A minibinder against a Vibrionaceae thioredoxin domain-containing protein

The target was a thioredoxin domain-containing protein from Vibrionaceae, possibly one domain of a longer chain. The binder was a 63-residue minibinder.

Target sequence: MNKWTSFALVNVTLCLSFSITAKECTTPDGFTLESATYQLTELKSPVSLVNLWAVWCPPCLKELPALDSIANNENFSVETVHIGDNLPAIEQRFSKLGIHHLPKTIEPDMGAIHALGFQGLPATLVVINGETKFRYSGYIKQSPEVIQDWLTCLREEL

Starting binder sequence: SLREYLRSKGLTEEQIDRVMELVDEARKSEDHSVKLFPIMETFGLTSNRDQNEFGNGVAELIA

The site included the target's loop residues V55, W56 and C57, the adjoining P58 and P59, the stretch from D109 to H114, and the loop from Q119 to L121. The binder met it with its third helix (H32, S33, V34, L36, F37) and its fourth (N48, Q51, N56, V58, A59, I62).

Nothing was measured in a lab, and every structure and outcome here was computed. Each candidate was made by mutating the template, the best binder so far, and was compared with it.

N52I replaced a fourth-helix asparagine that only grazed the target's G84, D85, P108 and M110. The prediction was no net effect on binding, and the template stayed. The isoleucine lay against target M110, while binder H32 left the target's prolines for a backbone hydrogen bond with target Y139. Gains and losses may have cancelled.

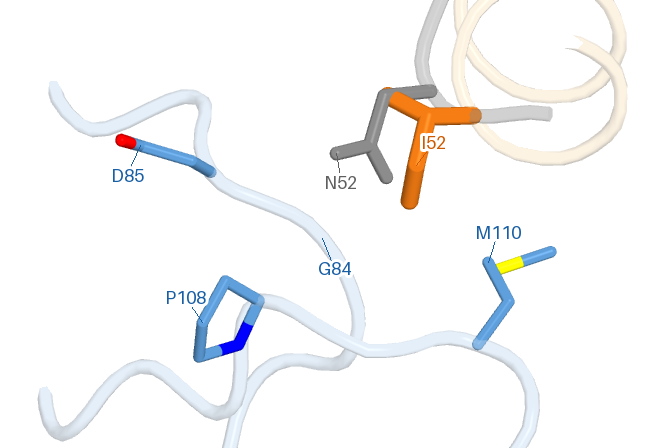
N52I near target G84, D85, P108 and M110, with the old side chain gray, the new one orange and the target's residues blue. These views use one predicted model apiece and draw its polar contacts as dashes; the text follows the consensus of the predictions, so the two can differ.

Q51D changed a fourth-helix glutamine that rested on target M110. The variant was predicted to engage the target less strongly than the template and was dropped. It had no reliable pose, but a shorter, charged side chain plausibly made a poor neighbor for methionine.

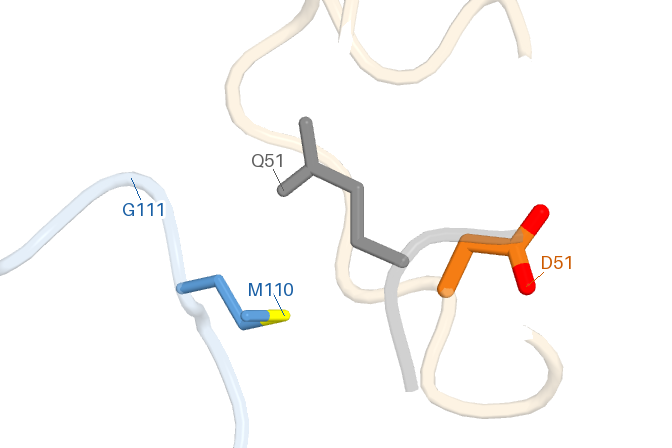
Q51D, overlaid on the template's pose, with target M110 and G111.

F37M+A63E altered a third-helix phenylalanine touching the target's M110, I113 and H114, and the terminal alanine, which brushed target R93. Predicted binding stayed put, as did the template. The methionine kept the ring's partners and the glutamate formed a salt bridge with R93. Either both mutations mattered little or one offset the other.

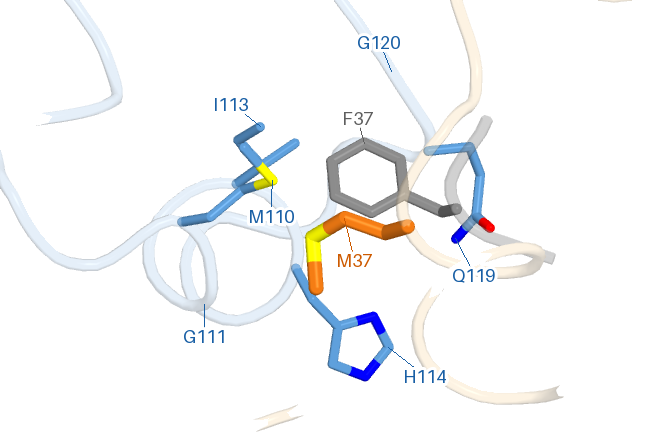
F37M with target M110, I113, H114 and Q119.

L36R put arginine in place of a third-helix leucine lying against target W56. With it, the binder appeared to underperform the template in the model, and it was set aside. No dependable pose emerged, though burying a charge at a nonpolar contact would likely have been costly.

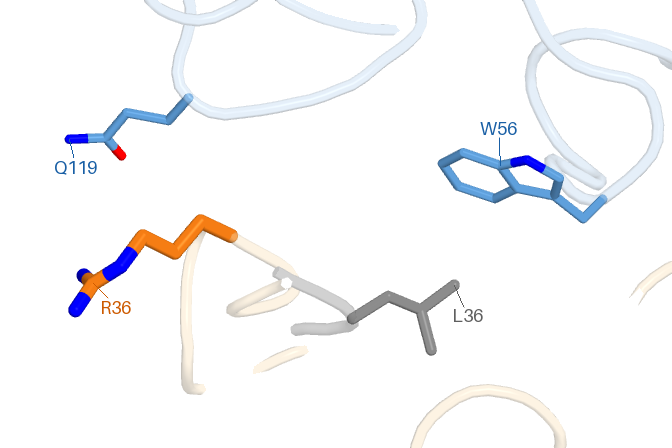
L36R, overlaid on the template's pose, with target W56 and Q119.

M40L changed a third-helix methionine in faint contact with target M110. It was predicted to tie with the template, which was retained. The variant's pose was uncertain, so this was only weak evidence that the position tolerated leucine.

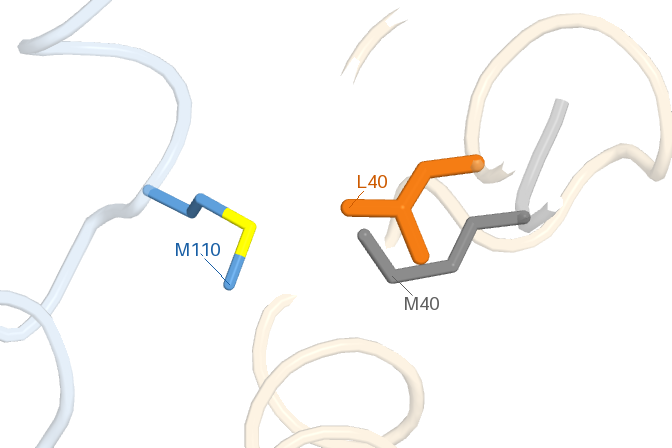
M40L beside target M110.

K35F+G55L changed a third-helix lysine with no lasting target contact and a fourth-helix glycine that just reached target W56. The predicted result was enhanced binding, and the pair became the template. L55 touched both W56 and M110 of the target, and binder N48 gained a hydrogen bond to the M110 backbone, while binder Q51 lost its hold on that residue. F35 made no persistent contact. Leucine probably filled a nonpolar gap left by glycine and steadied the helix, but neither mutation was tried alone.

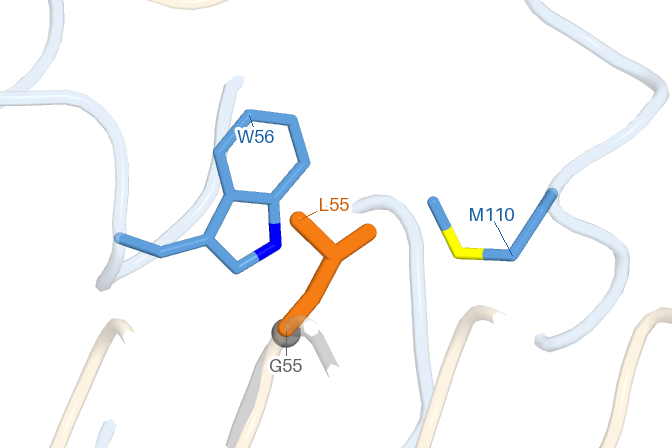
G55L with target W56 and M110.

V34S+Q51D replaced a third-helix valine resting on target Q119 and the glutamine that now only skimmed target M110. The variant was predicted to engage the target far less strongly than the template and was discarded. It could not be placed with confidence. Q51D had already been unfavorable on the earlier template, and losing valine's nonpolar surface may have added to the damage.

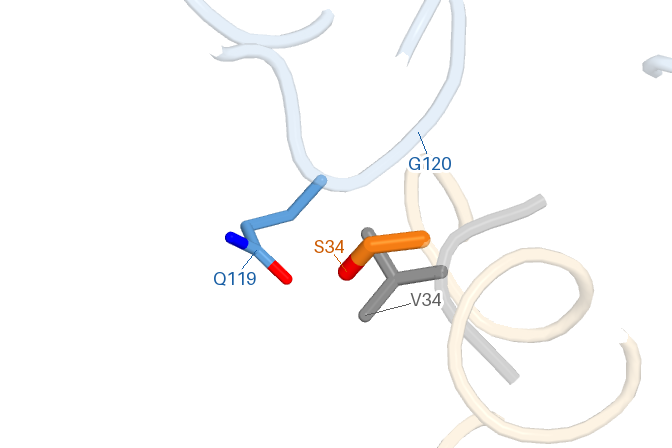
V34S near target Q119 and G120.

H32M changed a third-helix histidine that hydrogen-bonded to the target's W56 backbone and touched its C57, P58 and P59. Predicted binding went up, and the mutation was carried forward. Methionine held on to P58 alone, while binder N56 settled closer against target N86. The contacts did not clearly explain the gain, though a flexible, nonpolar chain may have suited the proline surface better than a polar ring.

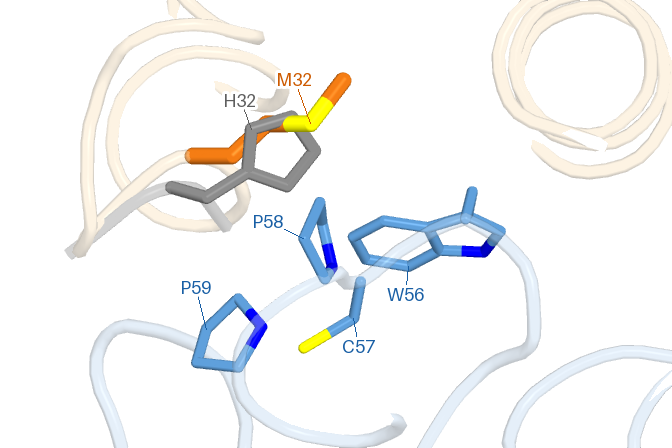
H32M with target W56, C57, P58 and P59.

F37M+V58I changed the phenylalanine then touching target W56, I113 and H114, and a fourth-helix valine against W56. This binder appeared to fall far short of the template in the prediction and was not kept. Neither new residue held a stable contact, and binder N48 lost a hydrogen bond to the target's P108 backbone. F37M had been tolerated alongside A63E, so the larger isoleucine may have crowded W56, but the template and partner mutation both differed.

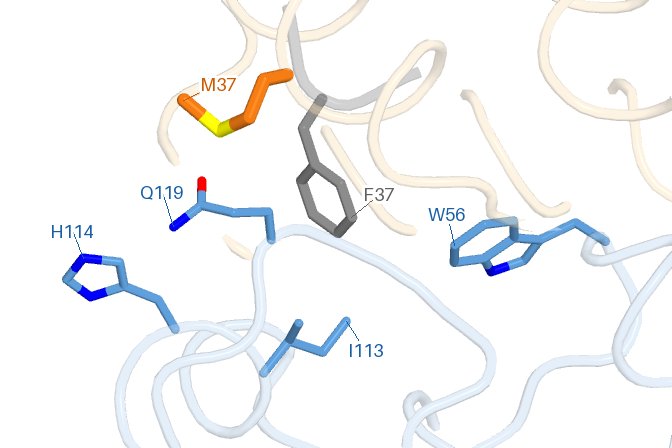
F37M with target W56, I113, H114 and Q119.

N52K+V58E replaced two fourth-helix residues, the asparagine now against target M110 and the valine against target W56. The pair was predicted to lose to the template by a wide margin and was abandoned. There was no trustworthy pose. Both mutations brought charge to nonpolar partners, a likely cause, although their shares could not be separated.

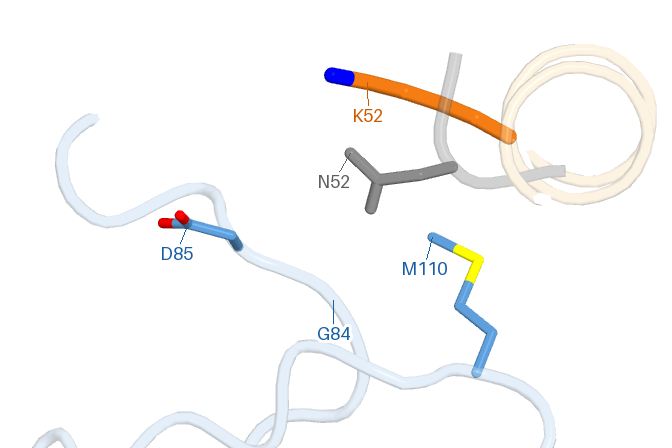
N52K near target G84, D85 and M110.

N48F+L55Y changed the fourth-helix asparagine bonded to the backbone of target P108 and M110, and the leucine spanning target W56 and M110. Severe impairment of binding was predicted, and the template stood. The complex was too uncertain to read. Phenylalanine could not make asparagine's side-chain hydrogen bonds, and tyrosine may have been too large for leucine's space; either could have been responsible.

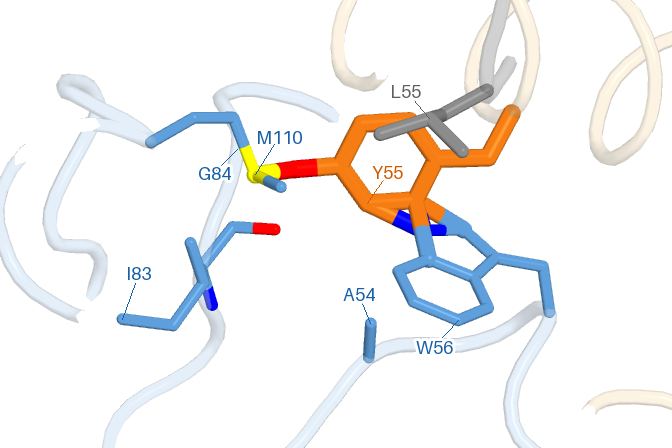
L55Y with target A54, W56, I83, G84 and M110.

I62V shortened a fourth-helix isoleucine touching target W56 and P58. The variant was expected to engage the target about as strongly as the template and was not adopted. Valine kept both partners, suggesting that the extra carbon contributed little.

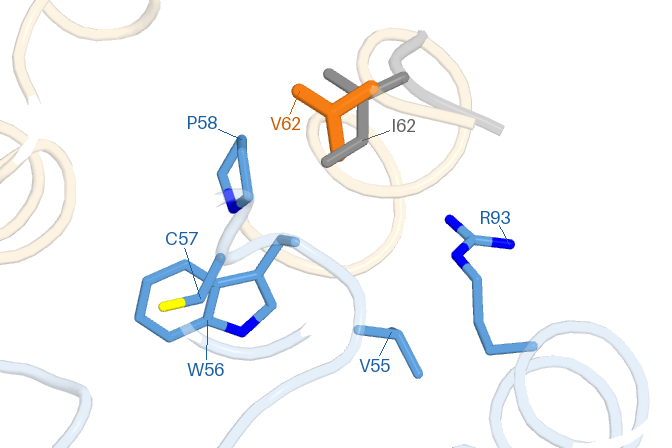
I62V with target V55, W56, C57, P58 and R93.

Q15E changed a second-helix glutamine that had no regular contact with the target. Modelled binding stayed level, and the template was unchanged. The glutamate also stayed clear of the target, which probably explained the tie, although binder N52 lost touch with target M110.

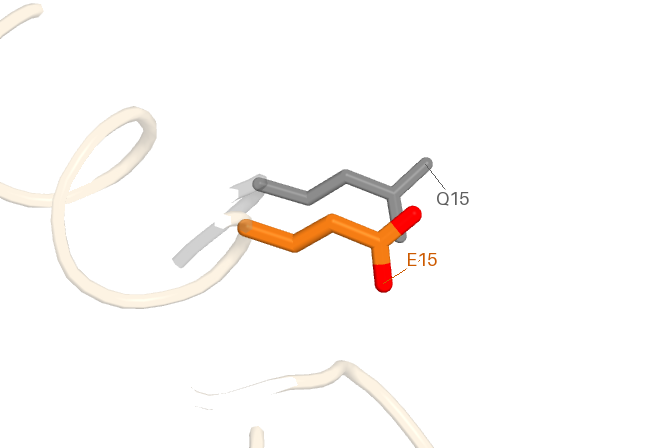
Q15E, with no target residue near enough to be drawn.

L11K+R27L changed a loop leucine and a second-helix arginine, neither in sustained contact with the target. With both in place, the binder was predicted to outbind the template and replaced it. K11 remained off the interface, but L27 reached target P58, and binder M32 added contacts with target W56 and C57. Extending the nonpolar cover over this patch was the likelier cause, though R27L was never isolated.

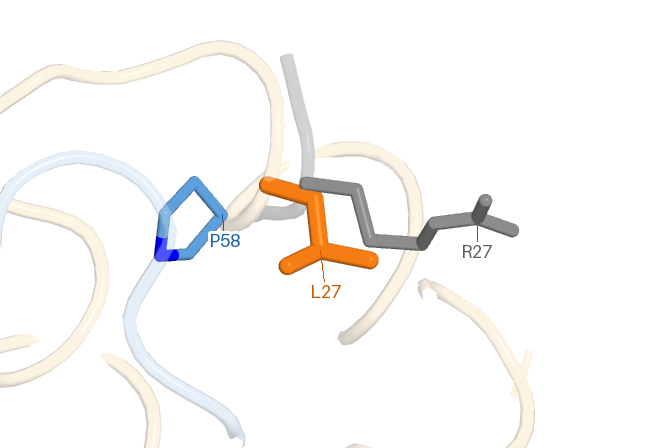
R27L beside target P58.

L36M again changed the third-helix leucine against target W56. It was predicted to win on binding and became the template. Methionine touched the same tryptophan, so no new partner accounted for the gain. Its flexible chain may have fitted the ring more closely while remaining uncharged, unlike arginine.

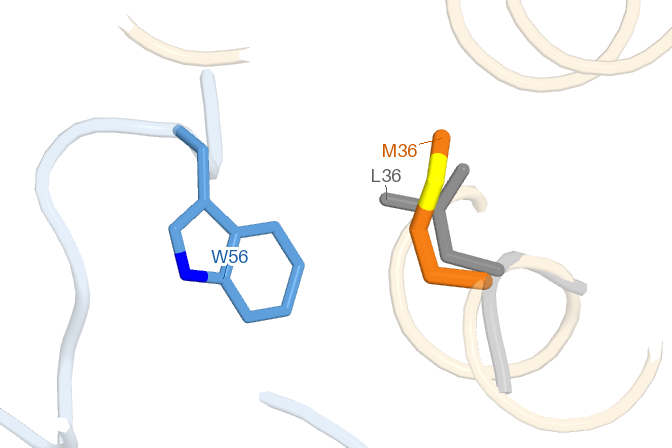
L36M against target W56.

M32F replaced the third-helix methionine that by then covered target W56, C57, P58 and P59. The prediction was a large impairment of binding, and methionine was kept. Phenylalanine still touched W56, C57 and P58 but not P59, a small change for so large a loss. Since histidine had also done worse than methionine, a rigid ring may have fitted this spot poorly.

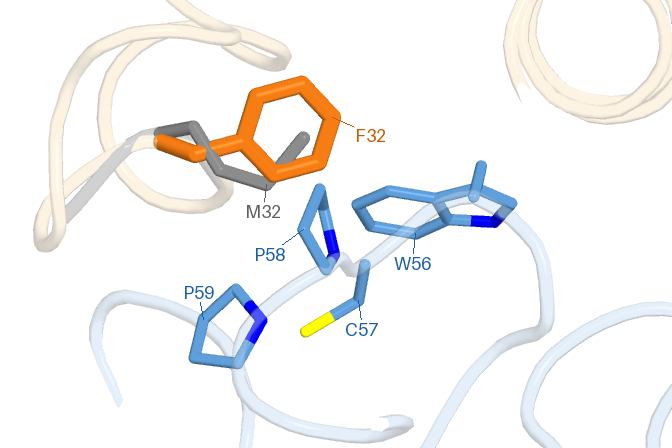
M32F with target W56, C57, P58 and P59.

The best design carried L11K+R27L+H32M+K35F+L36M+G55L. It was predicted to bind far better than the starting binder, and its interface was modelled with confidence.

Final binder sequence: SLREYLRSKGKTEEQIDRVMELVDEALKSEDMSVFMFPIMETFGLTSNRDQNEFLNGVAELIA

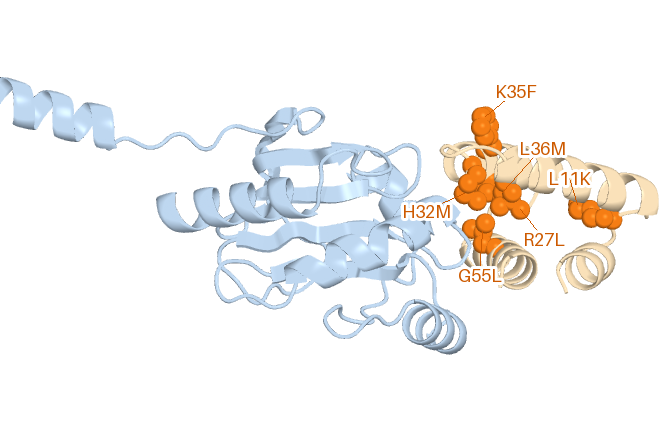
The final complex, with the target pale blue, the binder pale orange and the side chains that differ from the start as orange spheres.

The predictions favored a close, nonpolar fit around the target's W56, P58 and M110. On the binder, that meant methionine at 32 and 36, leucine at 27 and 55 (each introduced in a pair), valine at 58, and isoleucine or valine at 62. Binder F37 covered target M110, I113 and H114, and binder V34 lay on target Q119. Polar binder residues completed the final interface: S33 bonded to the target's L121 backbone, N48 to its P108 and M110 backbone, N52 to its P108 backbone and N56 to its N86, while E30 formed a salt bridge with target K141.

The predictions disfavored arginine at binder position 36, aspartate at 51 and phenylalanine at 32. V34S+Q51D, F37M+V58I, N52K+V58E and N48F+L55Y were strongly disfavored as pairs, with the individual blame unresolved. Overall, the models preferred flexible or modestly sized nonpolar side chains at the center of the site, with the surrounding hydrogen bonds preserved and added charge or ring bulk kept away from W56 and M110.